# Mutating an antibody Fv against the tail terminator

Target, the tail terminator: MIYQAQYEITDQDLPVSTLKPEAIQRFTEDVLQLGMVINGPVEDPTLIDFDGIPWLQIRAEVRDAGQLLGSVGARA

Starting Fv, numbered sequentially along each chain: VH: QVQLVQSGAEVKKPGASVKLSCKASGYTFTDYFLHWVRQAPGQSLEWLGWIDPKNGWTQYSQKFQDRVTITRDTSARTSYMELSSLRSGDTAVYFCARTGRGLGGSTFAYWGKGTLVTVSS VL: DIQMTQSPDSLAVSLGERATINCKSSQSVFLPFFGKNQLAWYQQKPGQPPKVLIYWASTRYSGVPDRFSASGSGTDFTLTISSLQAADVAVYYCHQSYQEPLTFGQGTKVEIK

Backbone model:
Amino acid sequence: MIYQAQYEITDQDLPVSTLKPEAIQRFTEDVLQLGMVINGPVEDPTLIDFDGIPWLQIRAEVRDAGQLLGSVGARA
Amino acid sequence: QVQLVQSGAEVKKPGASVKLSCKASGYTFTDYFLHWVRQAPGQSLEWLGWIDPKNGWTQYSQKFQDRVTITRDTSARTSYMELSSLRSGDTAVYFCARTGRGLGGSTFAYWGKGTLVTVSS
Amino acid sequence: DIQMTQSPDSLAVSLGERATINCKSSQSVFLPFFGKNQLAWYQQKPGQPPKVLIYWASTRYSGVPDRFSASGSGTDFTLTISSLQAADVAVYYCHQSYQEPLTFGQGTKVEIK
Repeated sequence: MIYQAQYEITDQDLPVSTLKPEAIQRFTEDVLQLGMVINGPVEDPTLIDFDGIPWLQIRAEVRDAGQLLGSVGARA
Repeated sequence: QVQLVQSGAEVKKPGASVKLSCKASGYTFTDYFLHWVRQAPGQSLEWLGWIDPKNGWTQYSQKFQDRVTITRDTSARTSYMELSSLRSGDTAVYFCARTGRGLGGSTFAYWGKGTLVTVSS
Repeated sequence: DIQMTQSPDSLAVSLGERATINCKSSQSVFLPFFGKNQLAWYQQKPGQPPKVLIYWASTRYSGVPDRFSASGSGTDFTLTISSLQAADVAVYYCHQSYQEPLTFGQGTKVEIK
């Protein structure tokens, strides 16, 4: 399943290359909190218009975290 | 007041190009993306792409990316959309649009009146 | 690409009666971290650009009369006009901005019966 999320750019003075790794790390953590894991490469983050300002969109194939994250599902 | 003023109607032959303009006023031009959206007669709306006027970055619908170019002139507070290799299926009203603050995502609160482009032999 | 499918294609409703328009997306437009759906509704009259009515699937835009309401989540969305007025004769579009390319439903024409 392809999952995607959007992350606000709070400091537009920083290079996008600096912002991308942080957004990918947050995306990975957020996918885990949803009971999923990333299943393949994360697509290069892209700029989108959200409320008239730039945000980063991140996409990846994900799968159910099942046995790997059984305790995460219990936290829920 | 936010206003988007678009250029006048165009009649073109197949194979030609057209360049349309959208002049913005009533807000800081470089603070908001501008989108281009078209509507063929009797049809739905079709998104073409956007430009971030601050830096000139663009994103295009994959369907149009080989034929569309969106630009801006910040001193004129104007965005341009050029569509090349025109065909009869490109006959449409072409709108520019801006998102509204706080409406979530790319929700278009402000629209130009549109420019009719007619492609005929 | 996310396809947006509206039903019905056209709708004839008597003045003062309820009009209901449905929109279905080919995939979820829900943002878990906002708890909201990236779906808007627009009204378009002949010779005019669209006007936004609803954003975040259910929130009325400023100045939109309360006879317009909307609901739904995930993939199934509804716009309701509780008491149709002559000024409401238009084509209505749903629109997702969850994912590029941004896509619109095919439109629903609302007429007075």

Nothing here is measured: every structure and every effect on binding is a model's prediction.

## Trial 1: heavy T to L at position 99 and G to R at position 105

The starting design is the first template. Its heavy T99 rests against target D51 and G52, while heavy G105 shares a backbone-to-backbone hydrogen bond with that D51. Enlarging both is predicted to be very harmful. No reliable binding pose emerges, perhaps because the loop sits too close to the target for larger side chains.

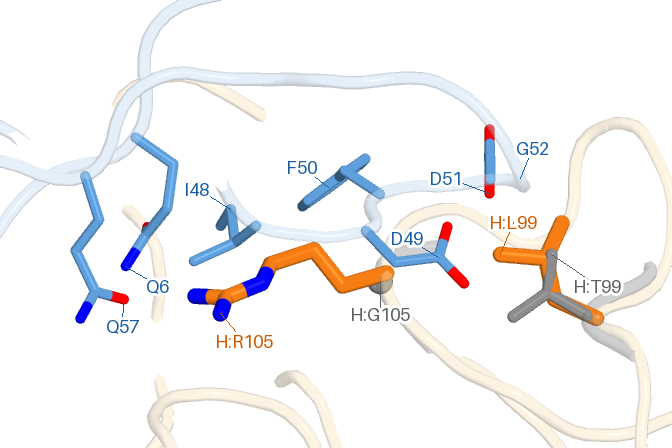
Heavy T to L at position 99 and G to R at position 105, overlaid on the template's pose, with old side chains gray, new ones orange and target residues, including D51 and G52, blue. Dashes in these pictures mark polar contacts in a single prediction; the text goes by what most predictions agree on, which may be fewer bonds.

## Trial 2: heavy F to R at position 33

Arginine replaces a residue that lies against target I48, D49, I53 and P54 and bonds, backbone to backbone, with target G52. The variant is far inferior by the score and cannot be placed with confidence. This largely nonpolar patch probably accommodates a charge poorly.

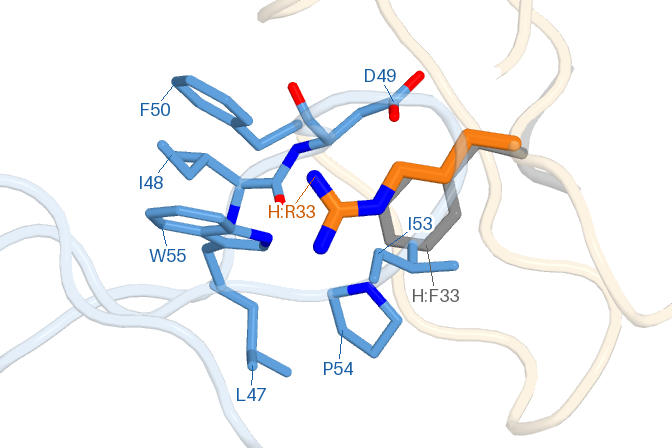
Heavy F to R at position 33, overlaid on the template's pose near target I48, D49, I53 and P54.

## Trial 3: light L to G at position 31

Light L31 leans on target F50. Removing its side chain is expected to reduce affinity sharply, and the pose becomes uncertain. Glycine offers the ring little hydrophobic surface and may also loosen the loop.

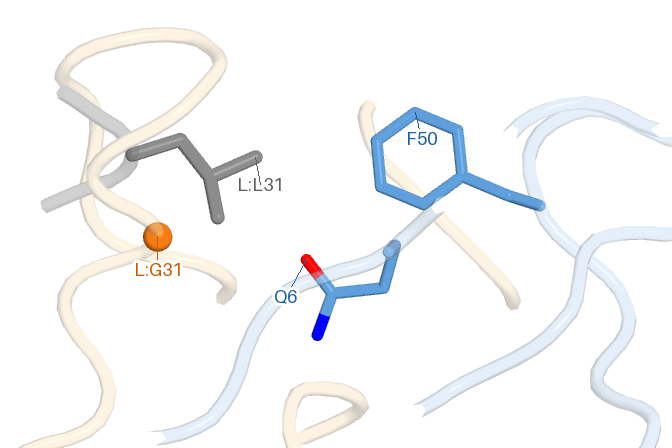
Light L to G at position 31, beside target Q6 and F50.

## Trial 4: light F to K at position 33

Lysine replaces a ring that touches target D30 and L34. The variant is superior by the score and becomes the template. Light K33 hydrogen-bonds to the backbone of target Q6, and light L31 gains contact with that same residue. A flexible donor plausibly helps settle the loop against this strand.

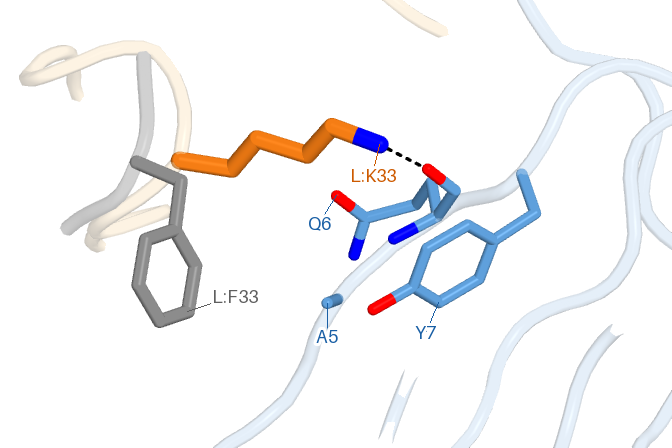
Light F to K at position 33 near target A5, Q6 and Y7, with the earlier binder overlaid on the variant's pose.

## Trial 5: heavy F to Y at position 33

This mutation adds a hydroxyl to the ring covering target I48, D49 and P54. It is predicted to be strongly harmful, leaving no dependable pose. Together with the arginine result, this suggests a snug site with little tolerance for extra length or polarity.

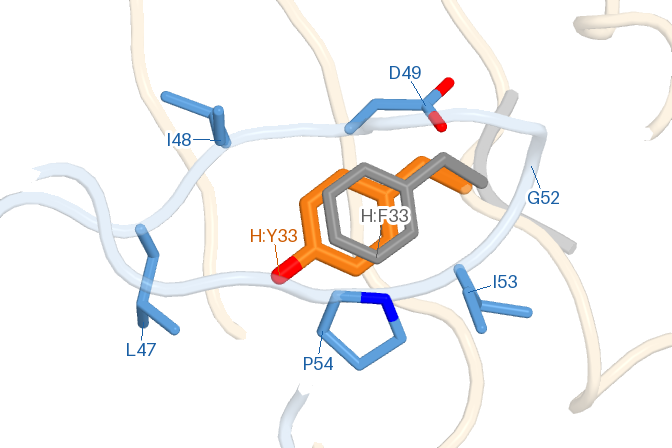
Heavy F to Y at position 33, overlaid on the template's pose near target I48, D49 and P54.

## Trial 6: light L to I at position 31 and E to Q at position 100

Light L31 contacts target Q6 and F50, whereas light E100 only grazes target L47 and I48. The pair of mutations is predicted to be harmless but no real help, so the template stays.

Light Q100 hydrogen-bonds to the target L47 backbone and rests on target I48, but light I31 scarcely reaches its partners, and several heavy-chain contacts shift. A gain at one position may cancel a loss at the other.

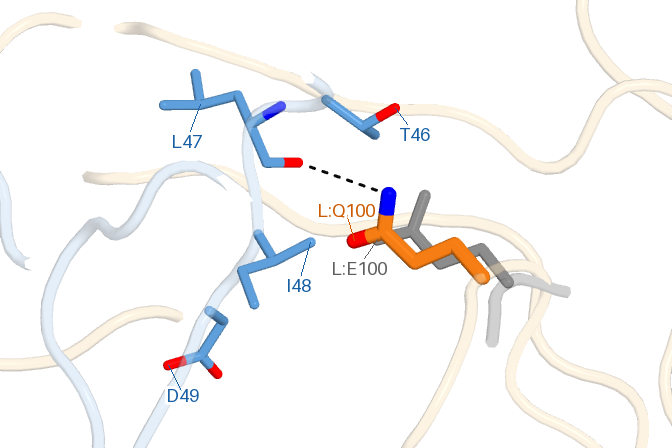
Light E to Q at position 100, beside target L47 and I48.

## Trial 7: light L to I at position 31 and Q to L at position 38

In the template, light L31 sits against target Q6 and F50, and light Q38 just brushes that F50. Changing both is expected to reduce affinity greatly. With no trustworthy pose, contacts cannot show why. Isoleucine is tolerated in trial 6, so suspicion falls on light L38 or the combination.

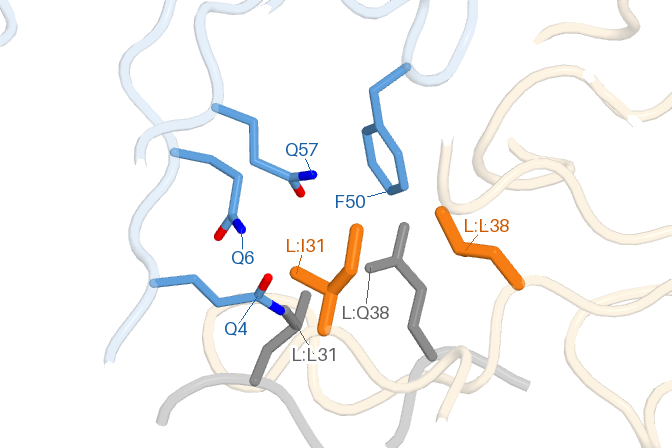
Light L to I at position 31 and Q to L at position 38, near target Q6 and F50.

## Trial 8: heavy R to K at position 101 and light Q to L at position 38

Both original residues make only marginal contact, heavy R101 with target D51 and I53, and light Q38 with target F50. The variant is inferior by the score. Heavy K101 still skims target D51 and light L38 target F50, which explains little. Light L38 appears in both this setback and the previous one, but never alone.

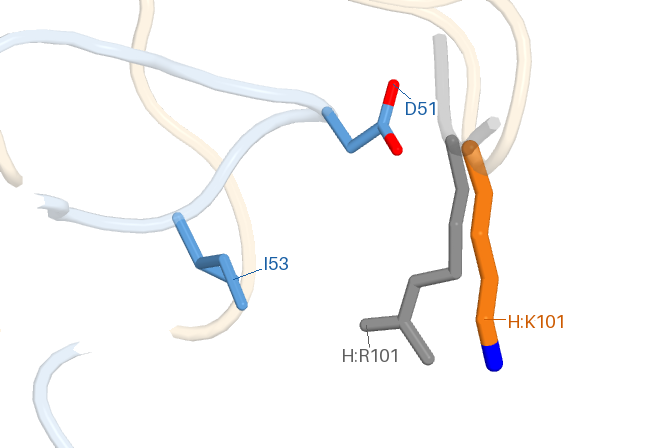
Heavy R to K at position 101, beside target D51 and I53.

## Trial 9: heavy Y to I at position 32 and G to K at position 104

Heavy Y32 covers target G52, and the heavy G104 backbone hydrogen-bonds to target D51. These mutations are predicted to be very harmful, and no clear pose results. Although lysine could attract aspartate, losing the flat ring or the flexible glycine may matter more.

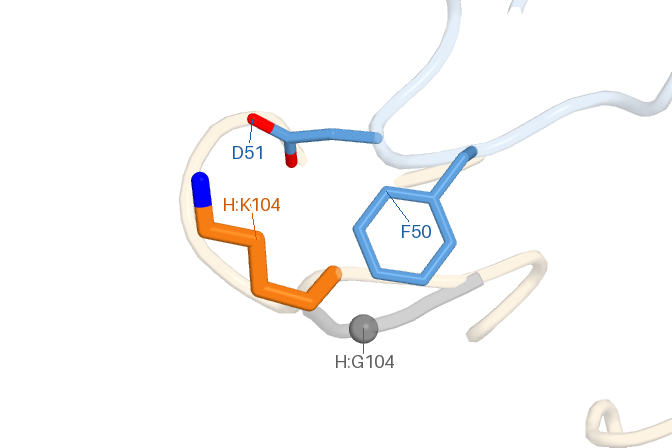
Heavy G to K at position 104, beside target F50 and D51.

## Trial 10: heavy H to R at position 35 and light Y to W at position 98

Heavy H35 touches and hydrogen-bonds to target D49. Light Y98 lies against target Q4 and bonds to it through its own backbone. By the score, the double mutant is far inferior. Its pose is unresolved, and either larger side chain might crowd the interface.

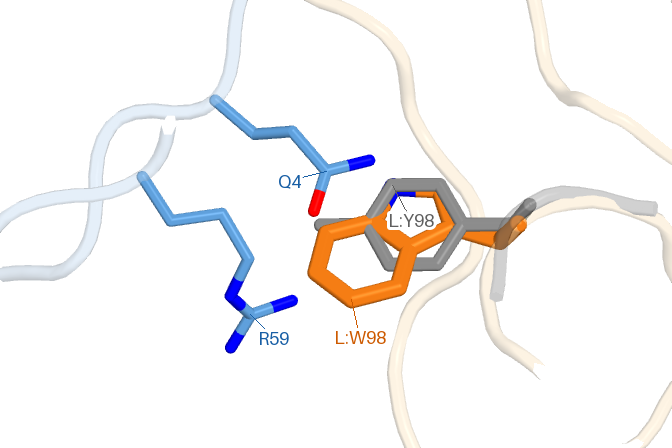
Light Y to W at position 98, overlaid on the template's pose near target Q4 and R59.

## Trial 11: heavy F to M at position 33 and light E to Q at position 100

Heavy F33 presses on target I48, D49 and P54, while light E100 hardly reaches target L47 and I48. Together the mutations are expected to enhance affinity, and both enter the template.

Heavy M33 fits against target D49, I53 and P54. Light Q100 again bonds to the target L47 backbone and contacts target I48. Nearby, heavy W50, D52 and W57 gain contacts with target I48, Q12 and I9 respectively, though heavy T99 loses some packing. A pliable nonpolar chain and a neutral hydrogen-bond donor may both suit this surface, but their contributions are not separated.

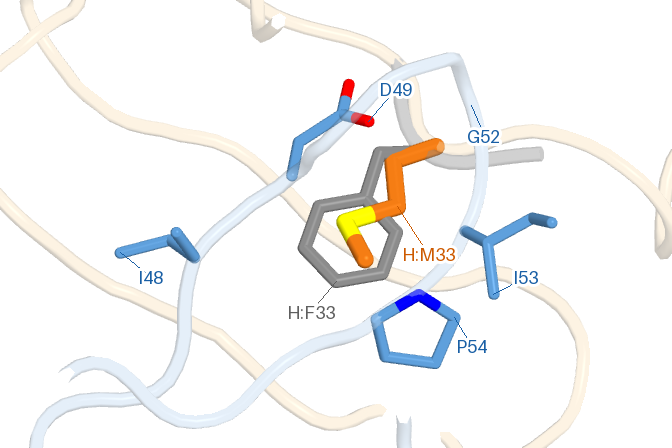
Heavy F to M at position 33, among target I48, D49, I53 and P54.

## Trial 12: heavy W to T at position 57

Heavy W57 spans target I9, Q12, V16, L47 and P54. Shrinking it is predicted to be harmful. Threonine keeps only a faint contact with target L47, and heavy K54 replaces heavy D52 in bonding to target Q12. The likely cost is the uncovering of a broad, mostly hydrophobic patch.

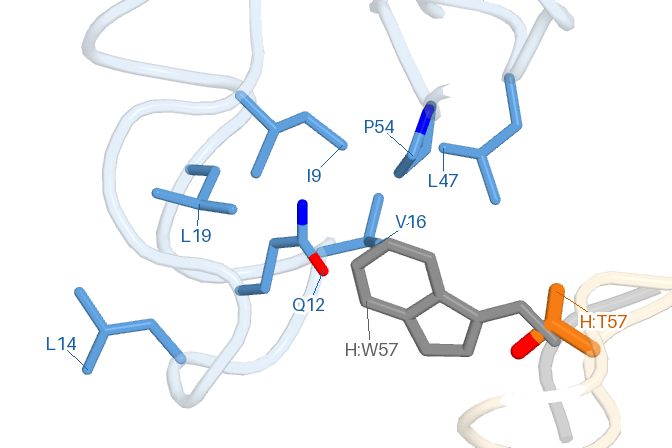
Heavy W to T at position 57, near target I9, V16, L47 and P54.

## Trial 13: heavy L to K at position 103 and G to L at position 105

Both original residues hydrogen-bond to target D51 through their backbones. The variant is far inferior by the score. Those bonds survive, but light W56 loses contact with target F50. Added bulk at heavy position 105 may disturb neighboring packing, consistent with trial 1, although the lysine could also contribute.

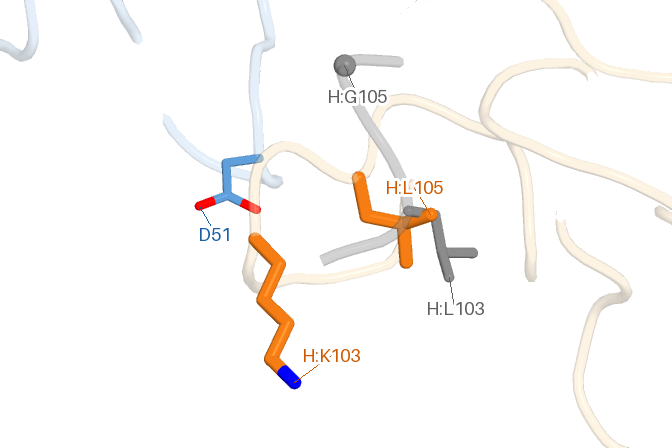
Heavy L to K at position 103 and G to L at position 105 near target D51, with the earlier binder overlaid on the variant's pose.

## Trial 14: light Q to S at position 100

Light Q100 bonds to the target L47 backbone and lies against target I48. Substituting serine is expected to reduce affinity severely. It makes no lasting target contact, and heavy Q59 also loses touch with target L47. Polarity alone seems insufficient without glutamine's reach.

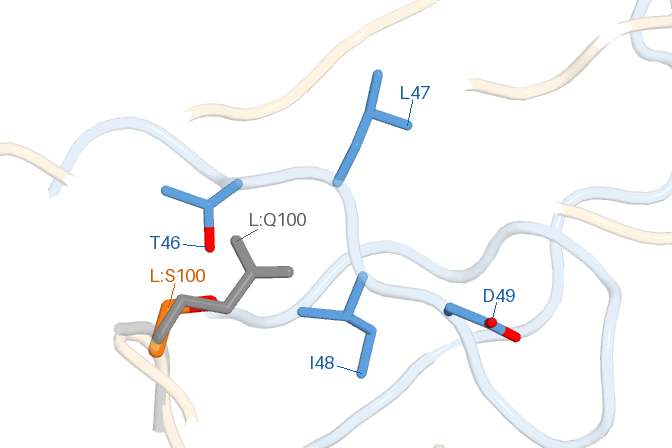
Light Q to S at position 100, beside target L47 and I48.

## Trial 15: heavy G to A at position 104 and light P to D at position 32

The heavy G104 backbone bonds to target D51, and light P32 rests on target Y3. The pair is predicted to be highly harmful, with no convincing pose. Glycine permits unusual turns and proline restrains them, so either mutation could reshape a contact loop.

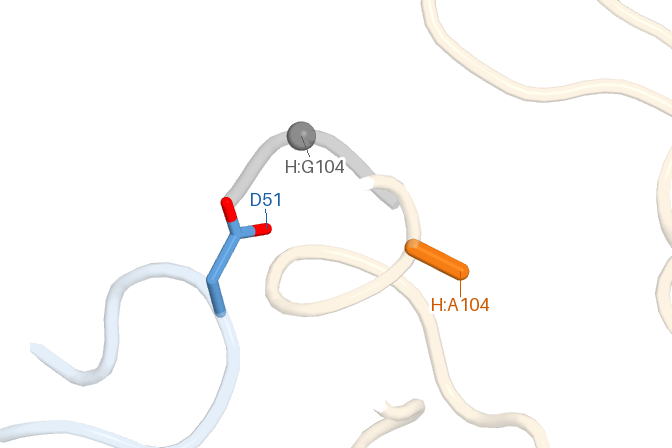
Heavy G to A at position 104, overlaid on the template's pose near target D51.

## Trial 16: heavy M to F at position 33 and light Q to D at position 100

Heavy M33 contacts target D49, I53 and P54, and light Q100 engages target I48 and the L47 backbone. This variant is far inferior by the score.

Phenylalanine keeps methionine's partners, but light D100 finds no stable contact, and heavy D52 and W57 lose their hold on target Q12. Aspartate is the likelier culprit, being short like serine and unable to donate glutamine's hydrogen bond.

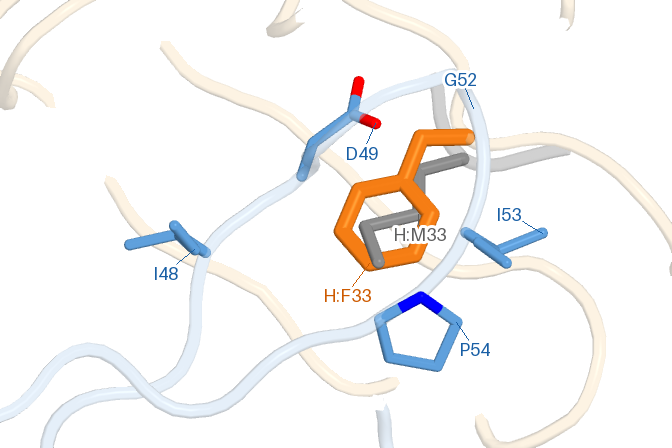
Heavy M to F at position 33, among target D49, I53 and P54.

## Trial 17: heavy N to S at position 55 and G to D at position 102

In this template, heavy N55 only grazes target Q12, as heavy G102 does target D51. The mutations are expected to leave affinity about unchanged and are not kept. Heavy S55 remains marginal, while heavy D102 brings its negative charge close to target D51. New packing of heavy M33 on target G52 and heavy D52 on target P54 may offset the repulsion.

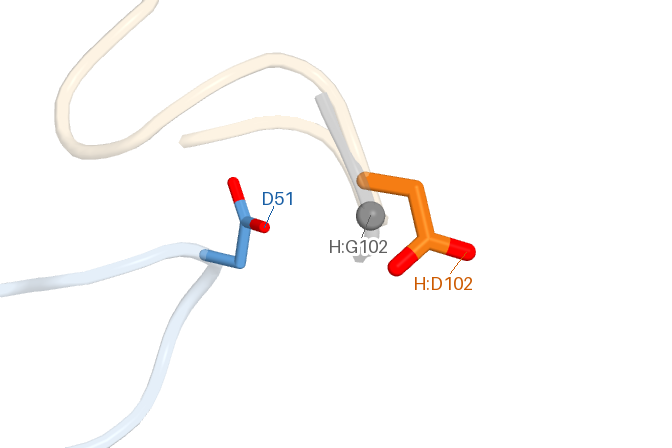
Heavy G to D at position 102, beside target D51.

## Trial 18: heavy D to V at position 52 and light Y to R at position 98

Heavy D52 hydrogen-bonds to target Q12, and light Y98 holds target Q4 through packing and a backbone hydrogen bond. The pair is predicted to be helpful, and both mutations join the template.

Heavy V52 settles against target P54, while heavy K54 and N55 take over contact with target Q12. Light R98 gives up target Q4 and approaches the similarly charged target R59, which does not explain a gain. Nonpolar packing by valine is the more plausible cause, though neither mutation is tested alone.

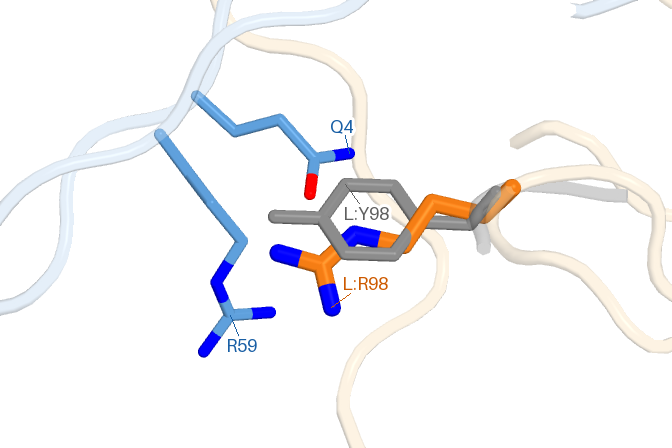
Light Y to R at position 98, beside target Q4 and R59.

## The resulting design

The best design overall comes from trial 18: VH: QVQLVQSGAEVKKPGASVKLSCKASGYTFTDYMLHWVRQAPGQSLEWLGWIVPKNGWTQYSQKFQDRVTITRDTSARTSYMELSSLRSGDTAVYFCARTGRGLGGSTFAYWGKGTLVTVSS VL: DIQMTQSPDSLAVSLGERATINCKSSQSVFLPKFGKNQLAWYQQKPGQPPKVLIYWASTRYSGVPDRFSASGSGTDFTLTISSLQAADVAVYYCHQSRQQPLTFGQGTKVEIK

It carries heavy M33 and V52 together with light K33, R98 and Q100. By the score it is far superior to the start, and its interface is predicted with moderate confidence.

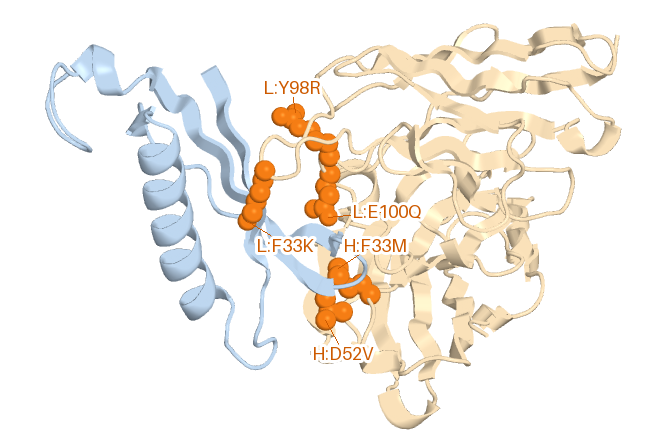
The whole final complex, with the target pale blue, the binder pale orange and side chains that differ from the start as orange spheres.

## What this target wants from a binder

The predictions favor nonpolar cover around target L47 to P54: a large aromatic at heavy 57, methionine or phenylalanine rather than arginine or tyrosine at heavy 33, and probably valine at heavy 52. Heavy H35, T99 and S106 hydrogen-bond to target D49, while the backbone of heavy 102 to 105 holds target D51. Glycine is the safest choice at heavy 104 and 105, although that evidence comes only from paired mutations.

On the light chain, the predictions favor donors long enough to reach the target backbone: lysine at 33 for target Q6, and glutamine at 100 for target L47. Light 31 needs a leucine-sized nonpolar side chain, and the aromatic light F34 and W56, never varied, cover target F50.

The predictions argue against bulk in the glycine-rich heavy loop, short side chains at light 31, light 100 or heavy 57, and, less certainly, leucine at light 38.